Target sequence, a nuclear transport factor 2 family protein from a candidate division KSB1 bacterium (possibly one domain of it): MRRIILFAIIAFMPPSAGPAQMRGQAPSESSPQEQEVHDAFSRFADAYVKADTAVLTSLLADDYVHTNADGGVLDKTRWLAFAQTRHEDLQSGKARIDTYRNDDLRIRVYGNTAVVTGRNTTIGVRDGKAWKMNLRFTNVWVKREGRWQRVAFHDSNAAPQ

Starting binder sequence, a nanobody (VHH) of 122 residues: EVQLVESGGGLVQPGGSLTLSCAASGFTVSYFIMAWYRQAPGKKRELVAGIYLNDNTNYMDSVKGRFTISRDNAKNSVYLQMNSLRAEDTAVYYCARHASFFGFDELWVNSWGQGTLVTVSS

Structure prediction before any mutation:
């Protein structure tokens, strides 16, 4: 039985949709390709928070595979259907996101492929009830025709920070 | 427009069977986690059965072995087969679409049907 633990959380103003924090990386060693992947990841995170399905669509590869923490597997079309539902819920005021934070972000580039790992904390309100989620993730990006697109995503439940 | 239309409710004797149907329009059923909920008079609405994207299922304890949730993607429909019905199964039954990738917490339902009444009495 998986329940989202609800806590009354005082809303605070984290940097809006800002770049994910990276730990354990030496800033002076970023390659141009690593920076490109970081930028694509940050654009995806911003679009996800805003439920901007047009930007999400452009950043997902047509062969995208998304694996949920519960073992569910979605292709691009199915994942975008959930994203559209999220857009509707945010627009109607049924839901809001108060915190969306990526920690322990690591980017490794292997030619035209990149692996991004990290932890996400999301805190929001839905139908007036607070909820919180902590996930560890791995996602894979591929550069095709000059563009980085996400080809795979996998997450699992993580301990709270 | 997202719509969920339940049918198949009615009056049945204890020990009898019913099949509930939920016809969905405005979205593709196989893209979402789907569930049946029920509400008896004066009681809170409760999860009865749910079906994940991978077709694994979840049931409340009192209906395990008696009820079966399924879906037919070609008909864009979800079903609840109810066998060995009991008086305590009397309720309005609701089809629900979840907006989550996981679990069957009612908080994450974002579309409900209008409901279909099941009455179990002699």
């Amino acid at each position: 039985m998986r329940r989202i633990i609800l806590f009354a959380i005082i809303a605070f103003m984290p940097p809006s949709a800002g770049p994910a924090q990276m730990r354990g990386q030496a800033p002076s060693e970023s390659s141009p390709q690593e920076q490109e992947v970081h930028d694509a990841f940050s654009r995806f995170a911003d679009a996800y928070v805003k439920a901007d399905t047009a930007v999400l669509t452009s950043l997902l590869a047509d062969d995208y595979v998304h694996t949920n923490a519960d073992g569910g597997v979605l292709d691009k079309t199915r994942w975008l259907a959930f994203a559209q539902t999220r857009h509707e819920d945010l627009q109607s005021g049924k839901a809001r996101i108060d915190t969306y934070r990526n920690d322990d972000l690591r980017i490794r580039v292997y030619g035209n492929t990149a692996v991004v790992t990290g932890r996400n904390t999301t805190i929001g309100v839905r139908d007036g009830k607070a909820w919180k989620m902590n996930l560890r993730f791995t996602n894979v990006w591929v550069k095709r025709e000059g563009r980085w697109q996400r080809v795979a995503f996998h997450d699992s439940n993580a301990a709270p920070q | 427009e997202v719509q969920l239309v339940e049918s198949g409710g009615g009056l049945v004797q204890p020990g009898g069977s019913l099949t509930l149907s939920c016809a969905a329009s405005g979205f593709t059923v196989s893209y979402f986690i789907m569930a049946w909920y029920r509400q008896a008079p004066g009681k809170k609405r409760e999860l009865v059965a749910g079906i994940y994207l991978n077709d694994n299922t979840n049931y409340m304890d009192s209906v395990k072995g008696r009820f079966t949730i399924s879906r037919d993607n070609a008909k864009n429909s979800v079903y609840l087969q109810m066998n060995s019905l009991r008086a305590e199964d009397t309720a309005v039954y609701y089809c629900a679409r979840h907006a989550s990738f996981f679990g069957f917490d009612e908080l994450w339902v974002n579309s409900w049907g209008q409901g279909t009444l099941v009455t179990v009495s002699s």

The site on the target includes a helical stretch bearing Thr77, Arg78, Ala81, Phe82, Thr85, Glu88 and Asp89, with Leu74 nearby, and a patch formed by Arg126, Lys129 and Trp131. Residues are numbered sequentially along each chain, with no antibody numbering scheme.

All structures and binding outcomes here are computed predictions, not measurements. Each candidate is made from the best design so far, called the template, and compared with it.

## Candidate 1: Y31S

Tyr31, in the binder's CDR1 loop, rests against the target's Thr77 and Arg78. Suppose someone swaps in Y31S: would that be an upgrade for binding?

No, it is a predicted downgrade, and Tyr31 stays. Serine still meets Arg78 but loses Thr77, probably because it is too short to cover the stretch of helix that the aromatic ring spans.

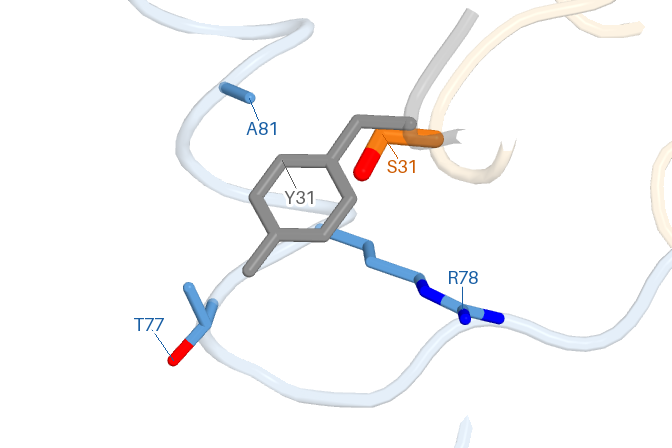
Y31S beside target Thr77, Arg78 and Ala81, with the old side chain in gray, the new one in orange and target residues in blue. Each close-up shows one of several predicted models, with close polar atoms joined by dashes; the text follows the consensus of the predictions, so the two can differ.

## Candidate 2: W108E

Trp108, in the binder's CDR3, lies against the target's Arg126 and Trp131. Is the interaction likely to be reinforced by W108E?

No, it is predicted to be severely undermined, so the template stands. The candidate cannot be placed reliably on the target. Glutamate could in principle pair with arginine, but that seems a poor exchange for a broad ring system suited to both a cationic and an aromatic neighbour.

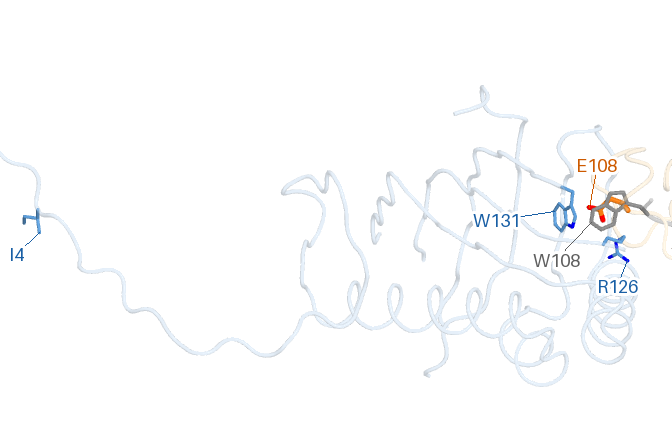
W108E with target Ile4, Arg126 and Trp131.

## Candidate 3: N54L

The binder's Asn54, in CDR2, only grazes the target's Gly71. Is the N54L candidate predicted to improve on the template?

No, the prediction is a step backward, and Asn54 is retained. No dependable binding arrangement emerges, and the faint original contact does not explain the loss. Asparagine may support the shape of the loop or suit an exposed position better than leucine.

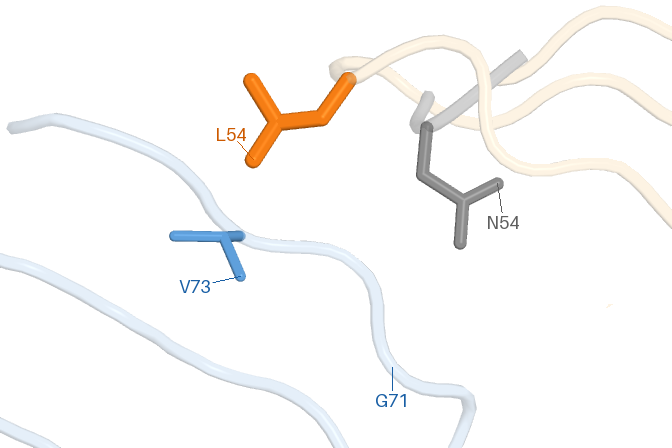
N54L near target Gly71 and Val73.

## Candidate 4: L53N

Next door in CDR2, Leu53 makes nonpolar contact with the target's Leu74 and Phe82. Is L53N expected to enhance affinity or reduce it?

It is expected to do neither, and the template keeps Leu53. Asparagine merely brushes the target's Val73 and Leu74. Since the packing fades at no clear cost, this leucine probably contributes little.

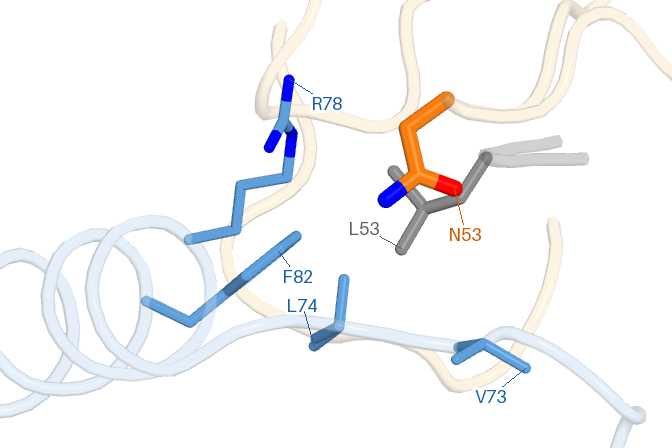
L53N with target Val73, Leu74, Arg78 and Phe82.

## Candidate 5: F101W+F102H+W108D

In CDR3, Phe101 contacts the target's Asn68, Leu74 and Phe82, Phe102 contacts its Met133, and Trp108 its Arg126 and Trp131. Is F101W+F102H+W108D favourable or unfavourable for binding?

It is strongly unfavourable in the prediction, and none of it is carried forward. The modelled complex is too uncertain to give new contacts. Losing Trp108 could be enough, judging by W108E, but the separate effects of the three substitutions are unknown.

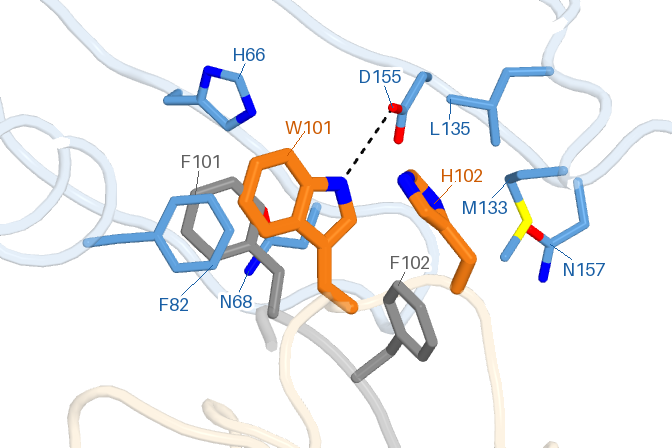
F101W+F102H amid target residues including Asn68, Phe82 and Met133.

## Candidate 6: W108L

This substitution puts a branched, nonpolar side chain where the binder's Trp108 meets the target's Arg126 and Trp131. What is the call on W108L: keep, cut or indifferent?

Cut, because predicted binding worsens greatly. The binder again finds no convincing position. Hydrophobic character alone appears insufficient here, and the reach and flat face of tryptophan probably matter.

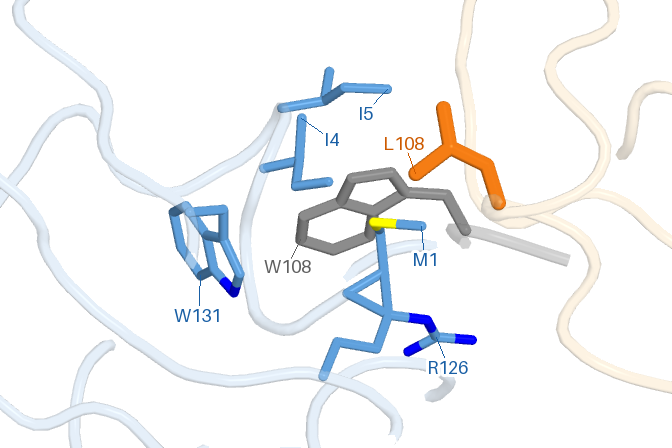
W108L with target residues including Ile4, Arg126 and Trp131.

## Candidate 7: S100Q

Ser100, in CDR3, has only a glancing contact with the target's Phe82. If S100Q is swapped in, is that an upgrade for binding?

Yes, it is a predicted upgrade, and this candidate becomes the template. Gln100 still only skims Phe82, but the binder's neighbouring Phe101 gains contact with the target's His66. The benefit may therefore be indirect, through a change in how the loop sits.

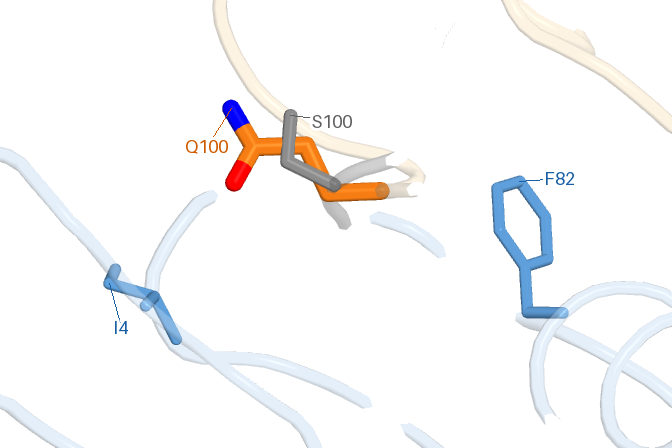
S100Q with target Ile4 and Phe82.

## Candidate 8: F32I+R97G+F102G

In the new template, Phe32 of CDR1 lies on the target's Ala81, Phe82 and Thr85. In CDR3, Arg97 forms a salt bridge with target Glu88, and Phe102 contacts target Ile5 and Asp70. Is F32I+R97G+F102G likely to reinforce the interaction?

No, the computed interaction is badly undermined, and the template is unchanged. There is no trustworthy placement to inspect. Two aromatic rings and a charged partner disappear together, and two glycines may loosen CDR3, so no single substitution can take the blame.

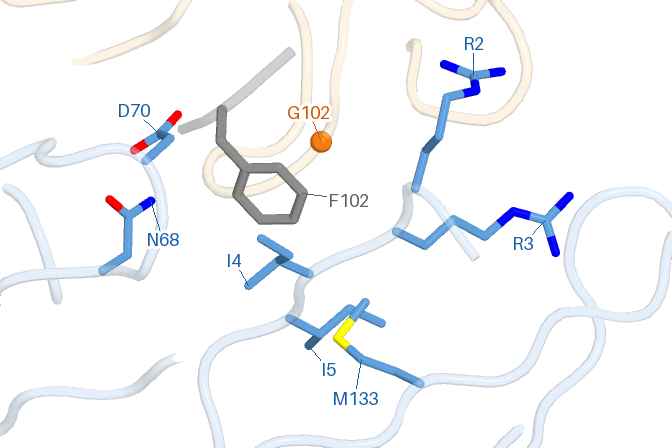
F102G, with the candidate laid onto the earlier design's pose, near target residues including Ile5, Asn68 and Asp70.

## Candidate 9: L107I

Leu107, in CDR3, hydrogen-bonds through its backbone to the target's Arg126 and nestles against that residue and Lys129. Could you say whether L107I is predicted to improve on the template?

No, it is modelled as a step backward, so Leu107 remains. Isoleucine preserves those interactions and even adds the target's Trp131, so the contacts do not explain the result. Its branching close to the backbone may suit this loop less well.

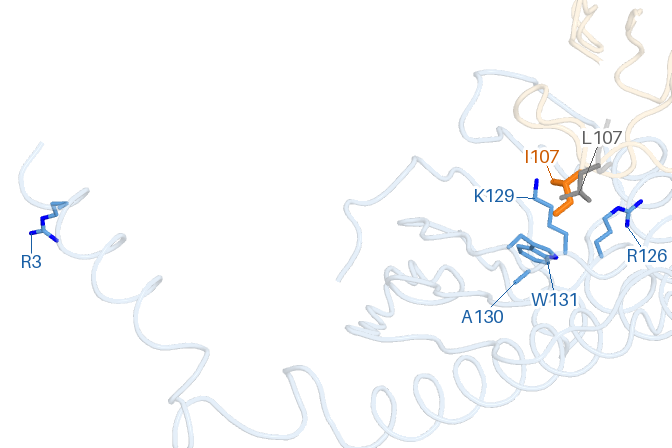
L107I with target residues including Arg126, Lys129 and Trp131.

## Candidate 10: F101P

The binder's Phe101, in CDR3, now touches the target's His66, Asn68, Leu74 and Phe82. Should F101P be expected to raise affinity or lower it?

It is expected to raise it, and F101P joins S100Q in the template. Proline keeps Leu74 and Phe82 while giving up His66 and Asn68. Its ring restricts the backbone, which may hold CDR3 in a suitable shape while still offering a nonpolar surface to the two hydrophobic residues.

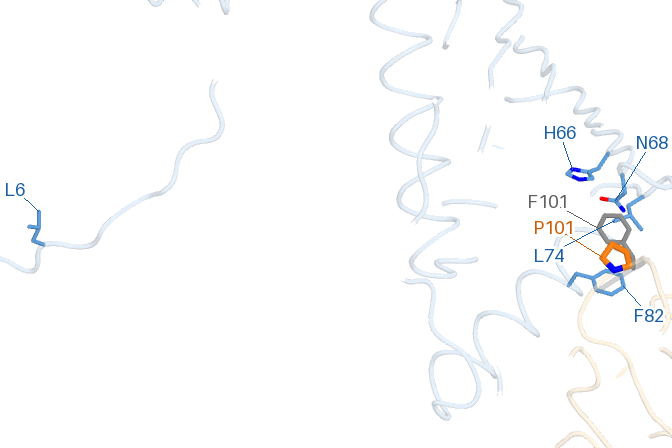
F101P with target Leu6, His66, Asn68, Leu74 and Phe82.

## Candidate 11: Y31D+R97N+A99W

Tyr31 of CDR1 covers the target's Thr77, Arg78 and Ala81. In CDR3, Arg97 pairs with target Glu88, and the backbone of Ala99 hydrogen-bonds to target Thr85. Does Y31D+R97N+A99W look favourable or unfavourable for binding?

It is predicted to be highly unfavourable and is set aside. How it would sit on the target is unresolved. Removing the tyrosine ring, breaking the salt bridge and crowding the helix with tryptophan are all plausible costs, but they cannot be separated.

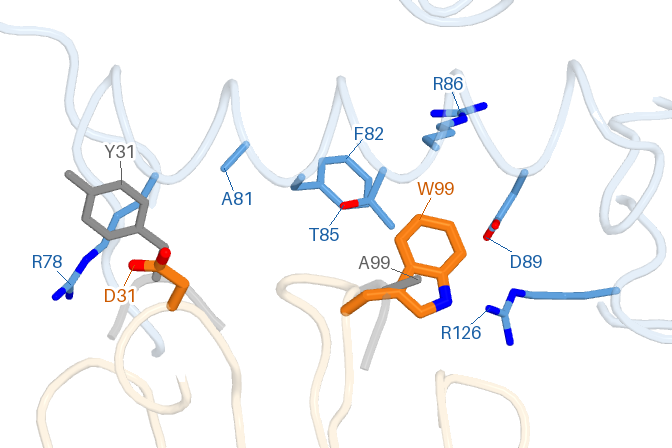
Y31D+A99W with target residues including Arg78, Ala81, Phe82 and Thr85.

## Candidate 12: W108M

Here flexible methionine replaces the CDR3 tryptophan that rests on the target's Arg126 and Trp131. Is W108M one to keep, one to cut or a matter of indifference?

It is one to cut, as modelled binding worsens. Methionine holds on to Arg126 but loses Trp131. Its long side chain seems to replace part of the tryptophan's surface, which fits the view that a large ring is needed to engage both partners.

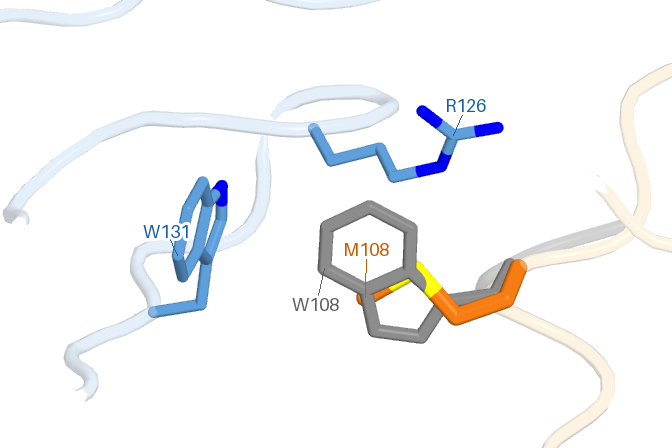
W108M beside target Arg126 and Trp131.

## Candidate 13: S30Q+W108E+N110R

Ser30 of CDR1 lightly touches the target's Arg78. In CDR3, Trp108 meets target Arg126 and Trp131, while Asn110 hydrogen-bonds to target Asp89 and sits against it and Lys94. Would swapping in S30Q+W108E+N110R upgrade binding?

No, it is a large predicted downgrade, and the template stays. No credible bound arrangement is found. W108E was already very damaging alone in an earlier template and is a likely contributor, so little can be concluded about the other two substitutions.

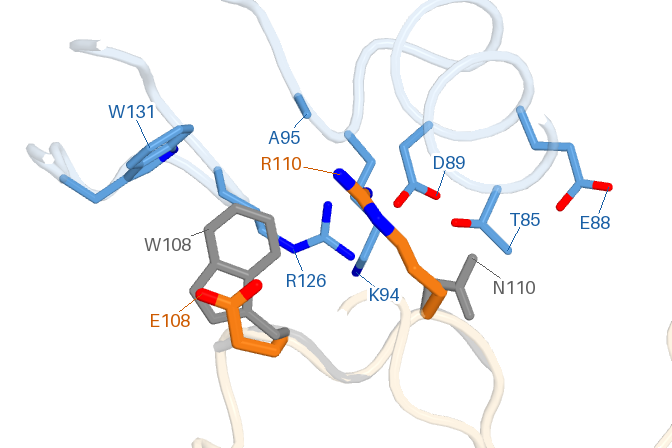
W108E+N110R, with the candidate laid onto the earlier design's pose, near target residues including Asp89, Lys94, Arg126 and Trp131.

## Candidate 14: N110Q

Asn110, in CDR3, contacts the target's Asp89 and Lys94, with a hydrogen bond to the former. Glutamine offers the same amide one carbon farther out. Is N110Q likely to strengthen the interaction?

No, it is predicted to weaken it, and Asn110 is kept. Gln110 retains the bond to Asp89 but trades Lys94 for the target's Thr85. Meanwhile, Thr85 loses its contact with the binder's Phe32 and its hydrogen bond to the Ala99 backbone. The extra length may disturb these neighbours.

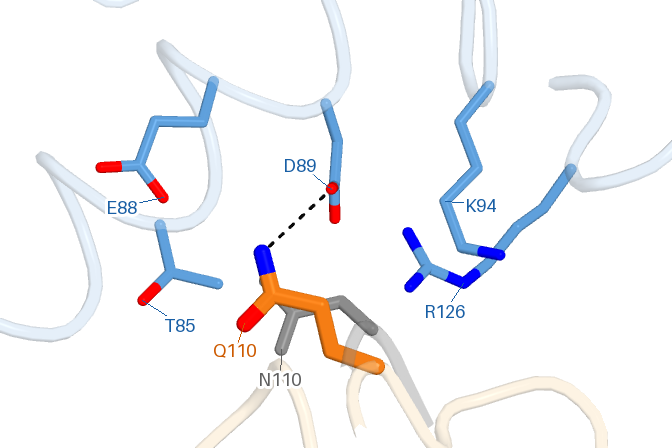
N110Q with target Thr85, Glu88, Asp89, Lys94 and Arg126.

## Candidate 15: I33P+H98F+F104L

Ile33 of CDR1 and His98 of CDR3 each just reach the target's Phe82, while Phe104 of CDR3 has no consistent target contact. Is I33P+H98F+F104L predicted to be an improvement on the template?

Yes, it is a predicted improvement, and all three substitutions are adopted. Pro33 settles against Phe82, Phe98 still only grazes it, and Leu104 has no lasting contact.

The binder also shifts on the target. Its Phe102 gains target Gly72 and Leu74, its Leu53 loses Leu74, and its Ala99 exchanges the hydrogen bond to Thr85 for packing. A better fit around Phe82 may explain the gain, though no substitution can be credited alone.

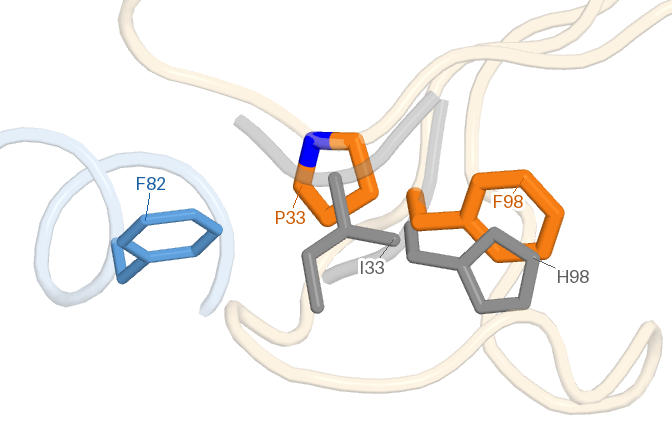
I33P+H98F beside target Phe82.

## The resulting design

The best design overall is candidate 15, which carries I33P+H98F+S100Q+F101P+F104L. It is predicted to bind far better than the starting nanobody, and its interface is modelled with confidence.

Its sequence: EVQLVESGGGLVQPGGSLTLSCAASGFTVSYFPMAWYRQAPGKKRELVAGIYLNDNTNYMDSVKGRFTISRDNAKNSVYLQMNSLRAEDTAVYYCARFAQPFGLDELWVNSWGQGTLVTVSS

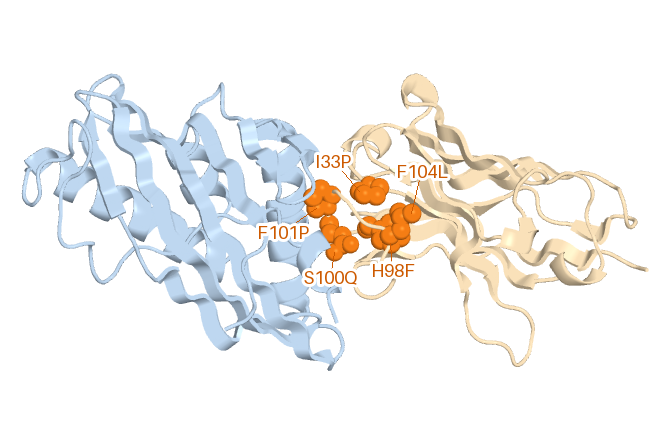
The whole final complex, with the target in pale blue, the binder in pale orange and side chains that differ from the start as orange spheres.

## What does this target want from a binder?

The predictions most clearly favour tryptophan at binder position 108, which ends up against the target's Phe7, Arg126 and Trp131. Acidic and aliphatic replacements all fare worse. Beside it, leucine is preferred to isoleucine at 107.

Along the target's helix from Thr77 to Thr85, the favoured design presents the aromatic Tyr31 and Phe32, though only Tyr31 is tested alone. Polar partners sit farther along: Arg97 forms a salt bridge with target Glu88, and Asn110 hydrogen-bonds to Glu88 and Asp89. The shorter amide is preferred at 110, while the evidence for Arg97 comes only from combined substitutions.

Around the target's Leu74 and Phe82, the predictions favour compact Pro101, with Gln100 beside it. Pro33 is favoured as part of a group with Phe98 and Leu104. Phe102 supplies a ring against target Asn68, Asp70, Gly72 and Leu74, whereas position 53 tolerates asparagine in the starting design.

The predictions argue against shrinking Trp108 or Tyr31, putting leucine at 54, lengthening Asn110, or stripping several aromatic and charged contacts at once. The gains appear to come from adjusting the loops around Phe82 while those anchors stay in place.